Fitting an antibody to the helices and strand edge of KhpA

The target is KhpA, a bacterial RNA-binding protein, and the site is chemically mixed. Aliphatic side chains from its helices and a neighboring strand lie among arginines, glutamates and exposed backbone groups. An antibody Fv that covers the nonpolar surface also displaces water from these polar neighbors, and has to compensate for the hydrogen bonds they lose.

Target sequence: MKEFVEYIIKSLVEHPEDVSVSESTGEKSIVLEIRVKESDIGLVVGRQGNTIMSVRRLVNAVGRKQGKTVRVSIIE

Starting Fv: VH: QVQLVQSGAEVKKPGASVKVSCKAFGYTFTSYGMHWVRQAPGQGLEWVGWIILNSGQTNYAQKFQGRVTMTRDTSISTAYMELSRLRSDDTAVYYCARKSLSNSGDVIWGQGTMVTVSS VL: DIQMTQSPSSVSASVGDRVTIACRASESVYDYLNWYQQRPGKAPQLLIYAADKLASGVPSRFSGSGSGTDFTLTINSLQPEDFATYYCQQDDIGPVTFGGGTKLEIK

Backbone model:
């Protein structure tokens, strides 16, 4: 899941070399933390938040197969 | 100490515009989103929109599209909300609220700005 | 837009009571749900974020639960300062929506 999100985010931003995603797995939840250059945050969020919302929905569909909720956070 | 200080109360006539400011103290301004939320007298909270402070990218509630403009001046750590073609039902307290893009539990509110629209 | 429905719209209770407030989203918001407290004449303040996490400085008598579409705020052993209006809010980067509010009044 982490590598999938990394690939998407790197494809969206102007500085893919500054992208990293960390994944932490608990009993009921998975936490994805997205790090990008500060100037790229708007590209990750997308117009009206649509890009980050689409990422959240996709990873939660995957997480549901594992019986888990996925939280996505943008970290600087 | 982190705080948001808003500009003072305004009285406007219908058809005019208002620009409310929100100055941030005690933090790095560009790492956050600034939300604008209004509350008509005796009513609930209504989201107006937000601005990503580092990029200037905005997202407005559909109700305010075409009438609201949100801007910021990073050199003075200040966000602005301008609402045009004012009507009496725009009378409300307007709040700015800072929300961290990296921590959803990090939310700070300004004190509010009363905007009164009357003839 | 995601609509947030709170119930009840008002509740009358006494100091020491336990109160439960419900919030329902029109579509899943996962755990991106916040609760705010607003005292009369004051700006709102964050109580709960991520459905069940207490904000800094919030007393442990407050708790949140739920995920997806159905969420609950619980206040154990009400104190005089807890008489206020409570709002749920979906924690979205895009269009943000609030519930209609629940006014908690002293009996």
């Amino acid at each position: 899941m982490k590598e999938f999100v990394e690939y998407i985010i790197k494809s969206l931003v102007e500085h893919p070399e500054d992208v990293s995603v960390s994944e932490s797995t608990g009993e009921k939840s998975i936490v994805l933390e997205i790090r990008v250059k500060e100037s790229d945050i708007g590209l990750v969020v997308g117009r009206q938040g649509n890009t980050i919302m689409s990422v959240r929905r996709l990873v939660n569909a995957v997480g549901r197969k594992q019986g888990k909720t996925v939280r996505v956070s943008i970290i600087e | 100490q982190v705080q948001l200080v808003q500009s003072g109360a305004e009285v406007k006539k219908p058809g005019a515009s208002v620009k409310v400011s929100c100055k941030a103290f005690g933090y790095t301004f560009t790492s956050y989103g600034m939300h604008w939320v209004r509350q008509a007298p005796g009513q609930g909270l209504e989201w107006v929109g937000w601005i990503i402070l580092n990029s200037g990218q905005t997202n407005y509630a559909q109700k305010f599209q075409g009438r609201v403009t949100m801007t910021r001046d990073t050199s003075i750590s200040t966000a602005y909300m301008e609402l045009s073609r004012l009507r009496s039902d725009d009378t409300a307290v307007y709040y700015c609220a800072r929300k961290s893009l990296s921590n959803s539990g990090d939310v700070i509110w300004g004190q509010g700005t009363m905007v009164t629209v009357s003839s | 837009d995601i609509q947030m429905t709170q119930s009840p719209s008002s509740v009358s209770a006494s100091v020491g009571d336990r109160v439960t407030i419900a919030c329902r989203a029109s579509e899943s918001v996962y755990d991106y749900l916040n609760w705010y407290q607003q005292r009369p004449g004051k700006a709102p303040q964050l109580l709960i974020y991520a459905a069940d996490k207490l904000a800094s400085g919030v007393p442990s008598r407050f708790s949140g639960s739920g995920s997806g579409t159905d969420f609950t705020l619980t206040i154990n052993s009400l104190q005089p300062e807890d008489f206020a209006t409570y709002y749920c809010q979906q924690d979205d980067i895009g269009p943000v929506t609030f519930g209609g509010g629940t006014k908690l009044e002293i009996k």

The structures here are computed rather than measured, so every effect on binding should be read as a prediction. Numbering runs sequentially along each chain and follows no antibody scheme. Each round alters the running best, which at first is the starting Fv.

In round 1, heavy-chain Q57G is predicted to impair binding. The glutamine, in CDR-H2, forms a hydrogen bond to the backbone of target G46. Glycine has no side chain to reach that far and may also loosen the loop, although the variant cannot be placed reliably enough to confirm either effect.

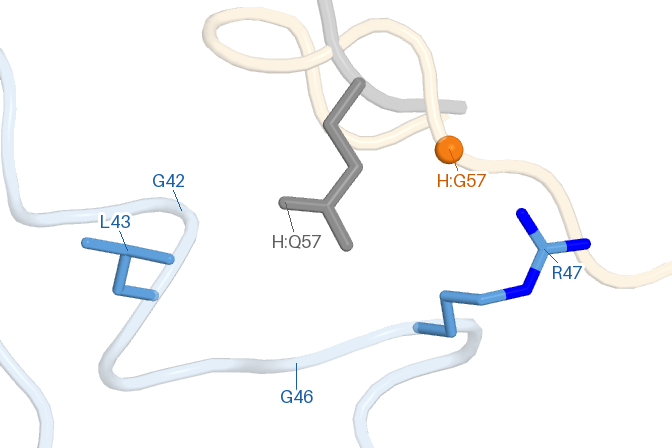
Heavy-chain Q57G is shown near target G42, L43, G46 and R47, with the old side chain in gray, the new residue in orange and the target in blue. Only one of the repeated predictions is pictured each time, with dashes for its possible hydrogen bonds; a bond that most other predictions lack is treated as absent in the text.

Round 2 tries light-chain Y32N, which comes out behind in the prediction. This CDR-L1 tyrosine lies against target R56 and R71 and hydrogen-bonds to the backbone of target V72. The variant's binding geometry is uncertain, but asparagine is probably too short to combine broad contact with that bond.

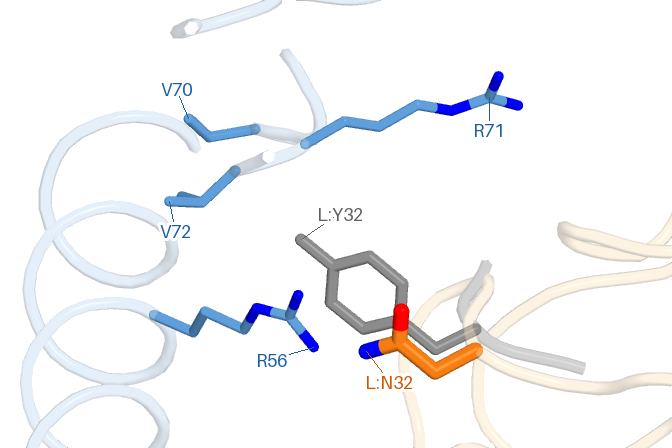
Light-chain Y32N is shown with target R56, V70, R71 and V72.

With heavy-chain L101F in round 3, predicted binding is stronger. The CDR-H3 leucine contacts target I41, whereas phenylalanine spans I41 and I74 and pairs its backbone with that of I74. Heavy-chain S102 gains a backbone hydrogen bond to target S73, although light-chain I93 loses contact with target R56. The broad ring seems to fill the aliphatic patch more fully, and the replacement is carried forward.

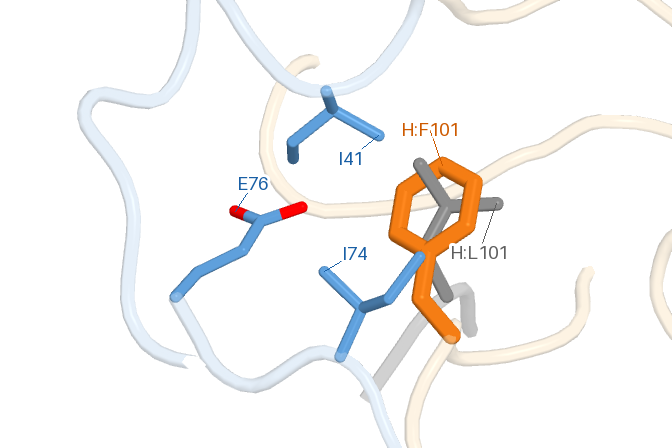
Heavy-chain L101F is shown with target I41, I74 and E76.

Round 4 combines heavy-chain Q57H/F101T and comes out far behind in the prediction. In the running best, the glutamine rests against target G42 and the phenylalanine covers target I41 and I74. No dependable arrangement emerges for the variant. Small, polar threonine is a plausible cause, but its effect cannot be separated from that of the histidine.

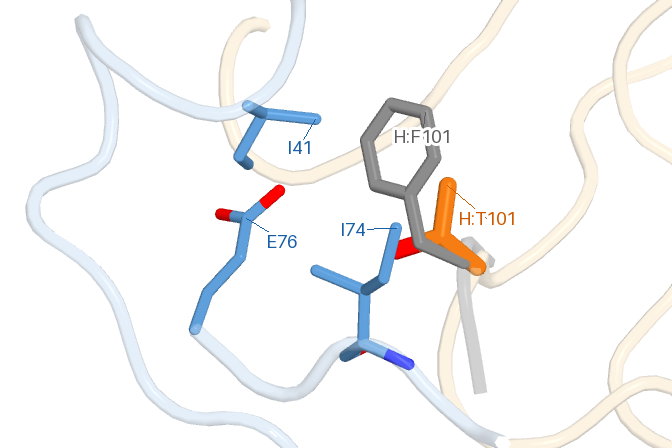
Heavy-chain F101T is laid onto the earlier design's pose beside target I41, I74 and E76.

In round 5, heavy-chain N54Y/light-chain I93F is predicted to improve binding. In CDR-H2, tyrosine gives up the asparagine's hydrogen bond to target E38 but lies across both E38 and S39. In CDR-L3, phenylalanine keeps the isoleucine's contacts with target V45 and I52 and adds I74. Nearby, a salt bridge to target R56 passes from light-chain D91 to D92, which also gains contact with target M53. Wider coverage may explain the gain, though neither ring can be credited alone. Both join the running best.

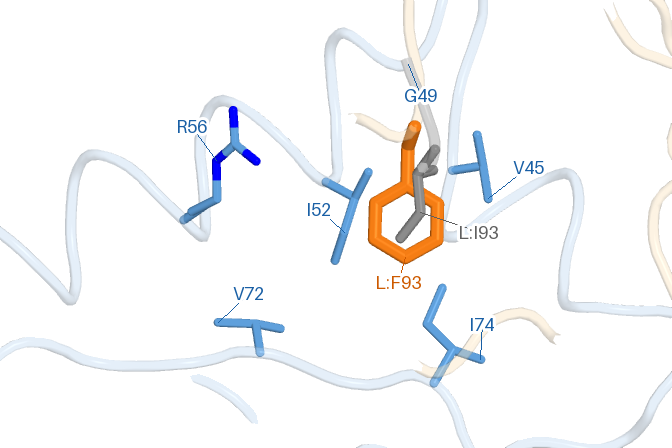
Light-chain I93F is shown with target V45, G49, I52, R56, V72 and I74.

Light-chain Y49G, in round 6, is predicted to be harmful. This framework tyrosine only grazes target R71, and glycine makes no lasting contact. So small a loss hardly explains the result; the ring may instead help support the neighboring loops.

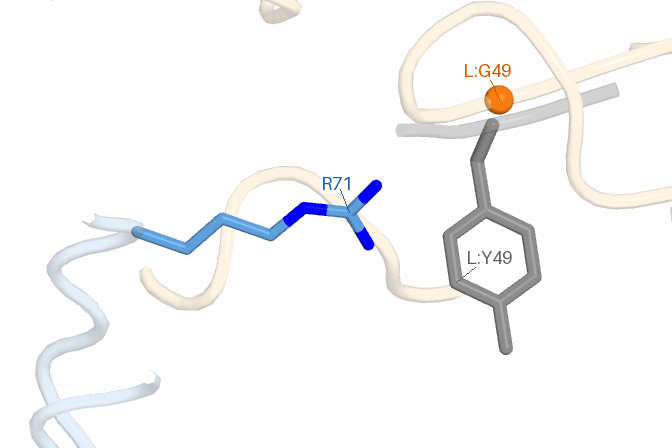
Light-chain Y49G is shown with target R71.

Round 7 introduces heavy-chain S102T, and predicted binding is weaker. The CDR-H3 serine skims target S73, I74 and I75, while threonine settles against I75. Closer contact thus brings no advantage, possibly because a larger side chain disturbs the loop's fit along the strand.

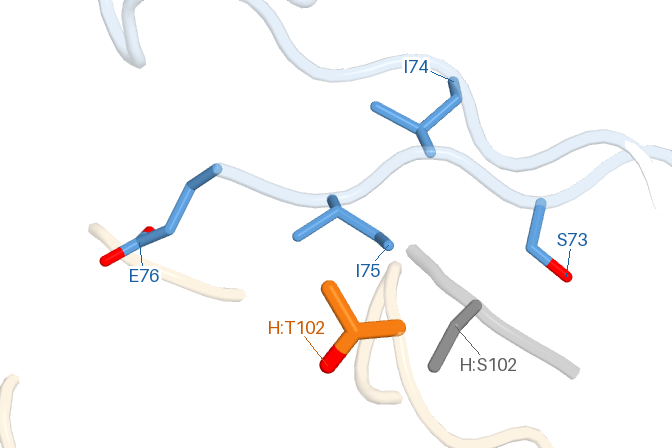
Heavy-chain S102T is shown with target S73, I74, I75 and E76.

In round 8, heavy-chain N59L comes out behind in the prediction. Either side chain at this CDR-H2 position contacts target Q48. Elsewhere, light-chain Y32 gains a hydrogen bond to target R56, and heavy-chain Q57 loses contact with target G42. An amide may suit the polar glutamine better than a hydrocarbon does, but the contacts do not settle the cause.

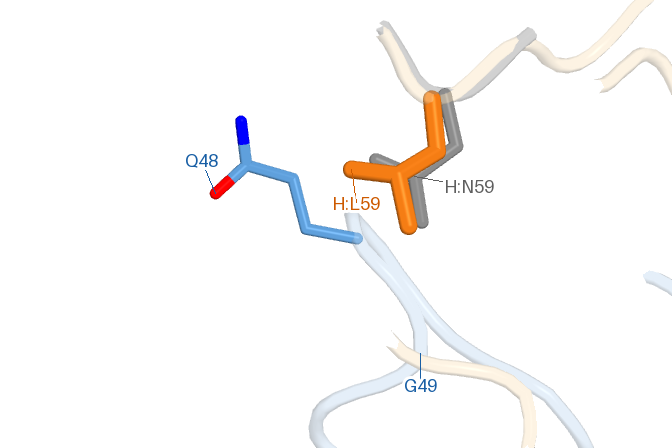
Heavy-chain N59L is shown with target Q48 and G49.

Heavy-chain F101M, the replacement in round 9, is predicted to impair binding. Phenylalanine lies against target I41 and I74, whereas methionine lies against I41 and E76 and makes backbone hydrogen bonds to I74 and E76. Those bonds apparently do not compensate for exchanging a rigid ring over two isoleucines for a flexible chain over one.

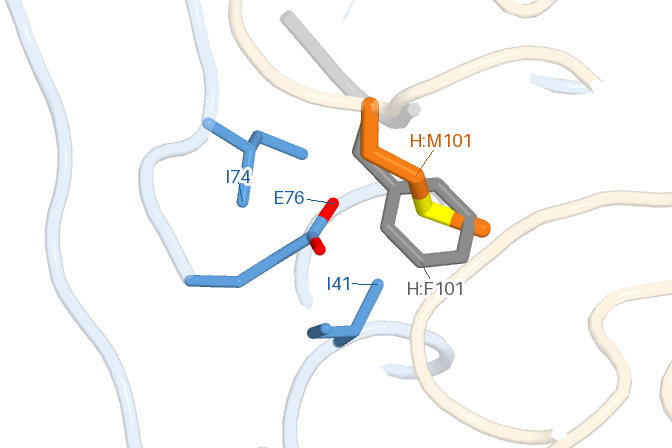
Heavy-chain F101M is shown with target I41, I74 and E76.

Round 10 tests light-chain Y32E, and predicted binding is much weaker. Glutamate might seem a natural partner for target R56 and R71, but it removes the tyrosine that lies against both and bonds to the backbone of target V72. The variant has no trustworthy modeled placement. Taken with the asparagine result, this suggests that neither polarity nor opposite charge substitutes for the ring's shape and reach.

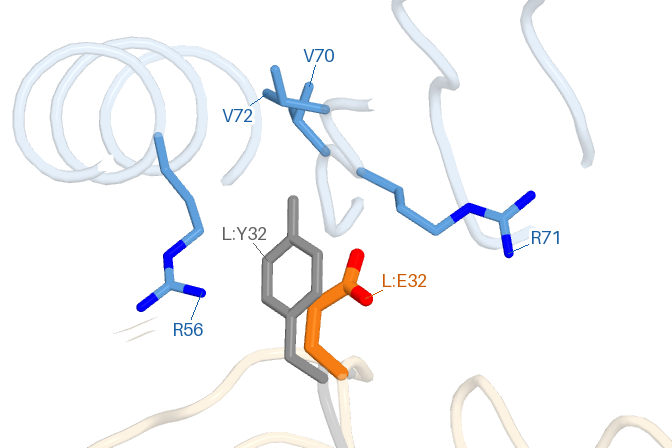
Light-chain Y32E is laid onto the earlier design's pose beside target R56, V70, R71 and V72.

In round 11, heavy-chain G33L is predicted to be helpful. Neither residue at this CDR-H1 position makes sustained contact with the target. The changes appear around target R56, which gains a hydrogen bond with light-chain Y32 and contact with light-chain F93 while losing contact with light-chain Y30. Leucine may stiffen its loop or fill space within the antibody, an indirect effect that the contacts cannot establish. It is carried forward.

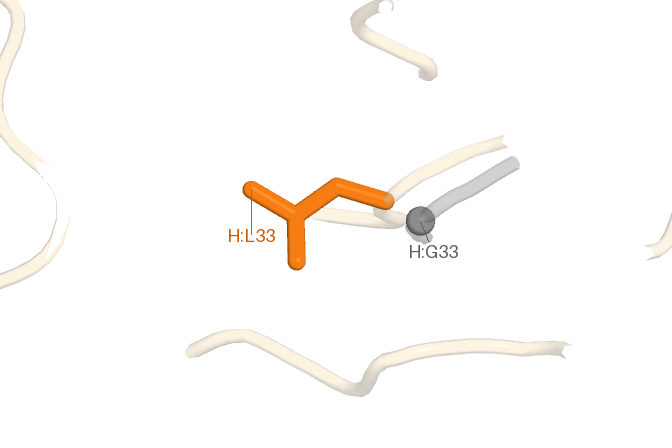
Heavy-chain G33L is shown with no target residue close enough to be drawn.

With heavy-chain W50Y in round 12, the design comes out behind in the prediction. The CDR-H2 tryptophan rests on target V45, while tyrosine only brushes V45 and G49. The larger indole probably reaches nonpolar surface that a single ring cannot cover from this position.

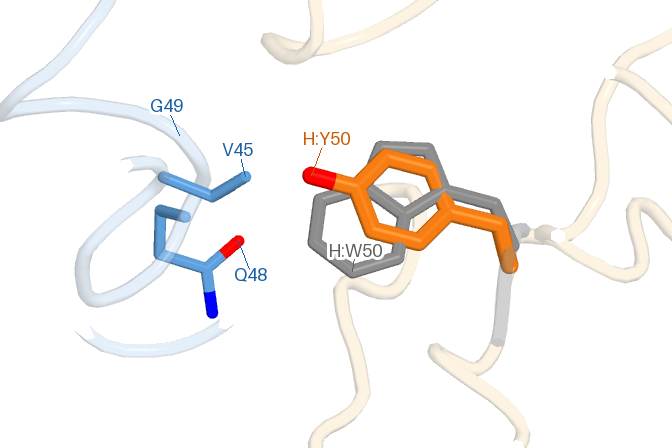
Heavy-chain W50Y is shown with target V45, Q48 and G49.

Round 13 restores a starting residue through heavy-chain F101L, which is predicted to impair binding severely. Leucine keeps target I41 but contacts E76 in place of I74, much as methionine does. This supports the inference that covering both isoleucines matters. The penalty is also larger than the gain in round 3, suggesting that a residue's value depends on the replacements around it.

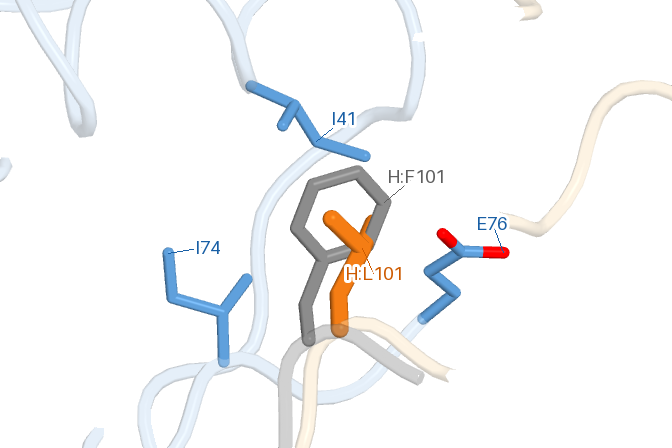
Heavy-chain F101L is shown with target I41, I74 and E76.

Heavy-chain S102Q, in round 14, is predicted to be harmful. Glutamine exchanges the serine's glancing contacts along the strand for firmer contact with target I75, and heavy-chain S104 gains a hydrogen bond to target R71. These additions do not explain the decline. Since branched threonine and unbranched glutamine both fall behind, small size may be what suits this position.

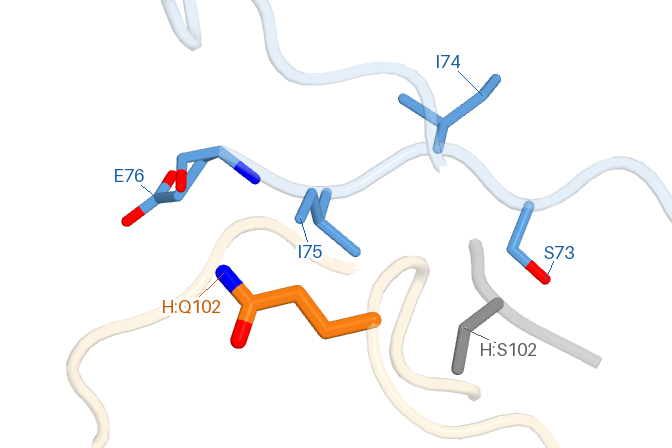
Heavy-chain S102Q is shown with target S73, I74, I75 and E76.

In round 15, heavy-chain N103A comes out ahead in the prediction. The CDR-H3 asparagine scarcely reaches target R71, whereas alanine bonds through its backbone to target S73. Light-chain D31 gains a hydrogen bond to target T69, and light-chain Y32 gains one to the backbone of target V70. Target R56 regains contact with light-chain Y30 but loses its bond to light-chain Y32 and its contact with light-chain F93. Trimming a little-used side chain may let both chains sit better along the strand, and alanine joins the running best.

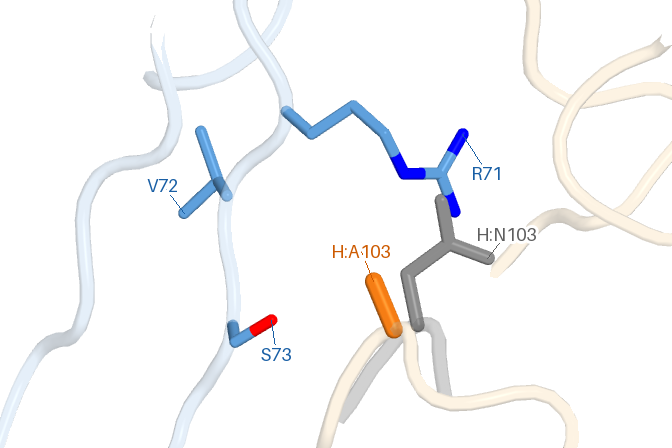
Heavy-chain N103A is shown with target R71, V72 and S73.

Round 16 brings light-chain A50L, for which predicted binding is weaker. Both residues contact target R71 from CDR-L2. With leucine, however, light-chain Y32 no longer lies against that arginine, and heavy-chain F101 loses its backbone pairing with target I74. Contact with target R56 also shifts from light-chain Y30 to F93. The extra bulk appears to displace useful neighbors.

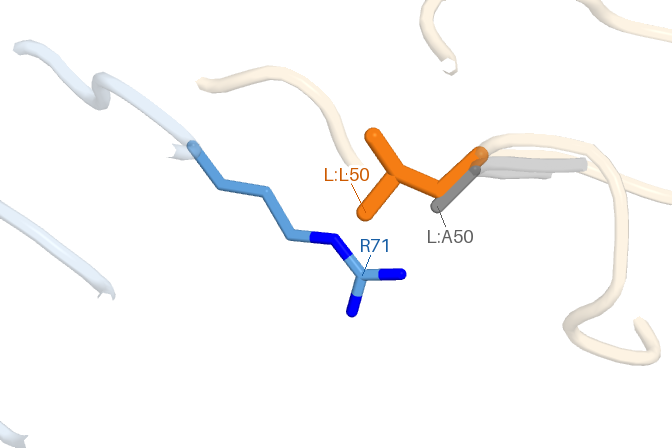
Light-chain A50L is shown with target R71.

In round 17, light-chain D92N is predicted to impair binding. The CDR-L3 asparagine retains contact with target M53 and, along with light-chain Y32, gains a hydrogen bond to target R56. Among other shifts, light-chain D31 loses its bond to target T69 and its close fit against target R71. Those losses, or the removal of negative charge beside an arginine-rich surface, may outweigh the new bonds.

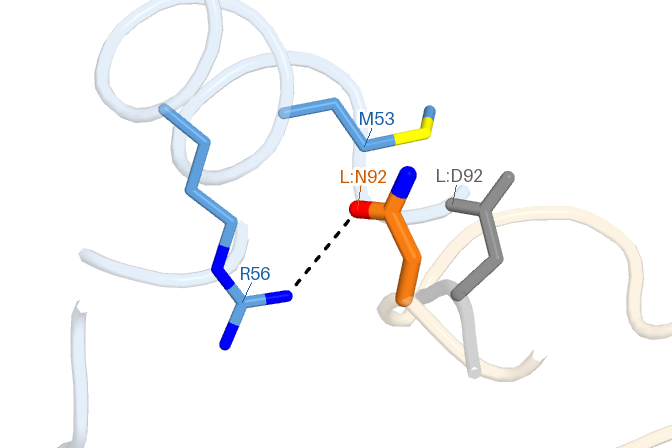
Light-chain D92N is shown with target M53 and R56.

The overall best is the design from round 15, carrying heavy-chain G33L/N54Y/L101F/N103A and light-chain I93F. It comes out far ahead of the starting Fv in the prediction, and its interface is modeled with confidence.

Final Fv: VH: QVQLVQSGAEVKKPGASVKVSCKAFGYTFTSYLMHWVRQAPGQGLEWVGWIILYSGQTNYAQKFQGRVTMTRDTSISTAYMELSRLRSDDTAVYYCARKSFSASGDVIWGQGTMVTVSS VL: DIQMTQSPSSVSASVGDRVTIACRASESVYDYLNWYQQRPGKAPQLLIYAADKLASGVPSRFSGSGSGTDFTLTINSLQPEDFATYYCQQDDFGPVTFGGGTKLEIK

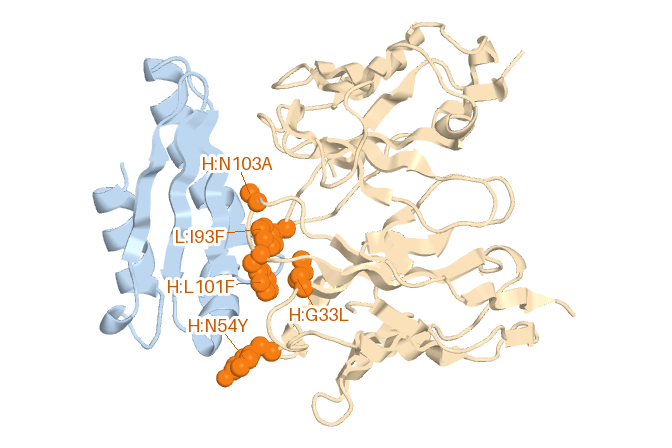
The whole final complex is shown with the target in pale blue, the binder in pale orange and the side chains that differ from the start as orange spheres.

Against this target, the predictions favor aromatic side chains over the aliphatic surface. The clearest case is heavy-chain F101 across target I41 and I74, followed by heavy-chain W50 on target V45. Light-chain F93, which ends up against target V45, I52 and M53, and heavy-chain Y54, against target E38 and S39, are supported only as a pair.

Around the arginines, the predictions favor light-chain Y32, which meets target R56 and R71 while bonding to the strand backbone, and an acidic light-chain D92. Light-chain D31 supplies a modeled salt bridge to target R71, though no replacement tests it. The amides of heavy-chain Q57 and N59 are preferred beside the target loop containing G46 and Q48.

Near the strand, the preference is for small residues at heavy-chain 102 and 103 and light-chain 50, while heavy-chain L33 and light-chain Y49 appear to help with little or no direct contact. The predictions argue against shrinking the central aromatics, trading light-chain Y32 for a charge, or adding bulk where the antibody runs close along the strand, even when the change offers a new contact.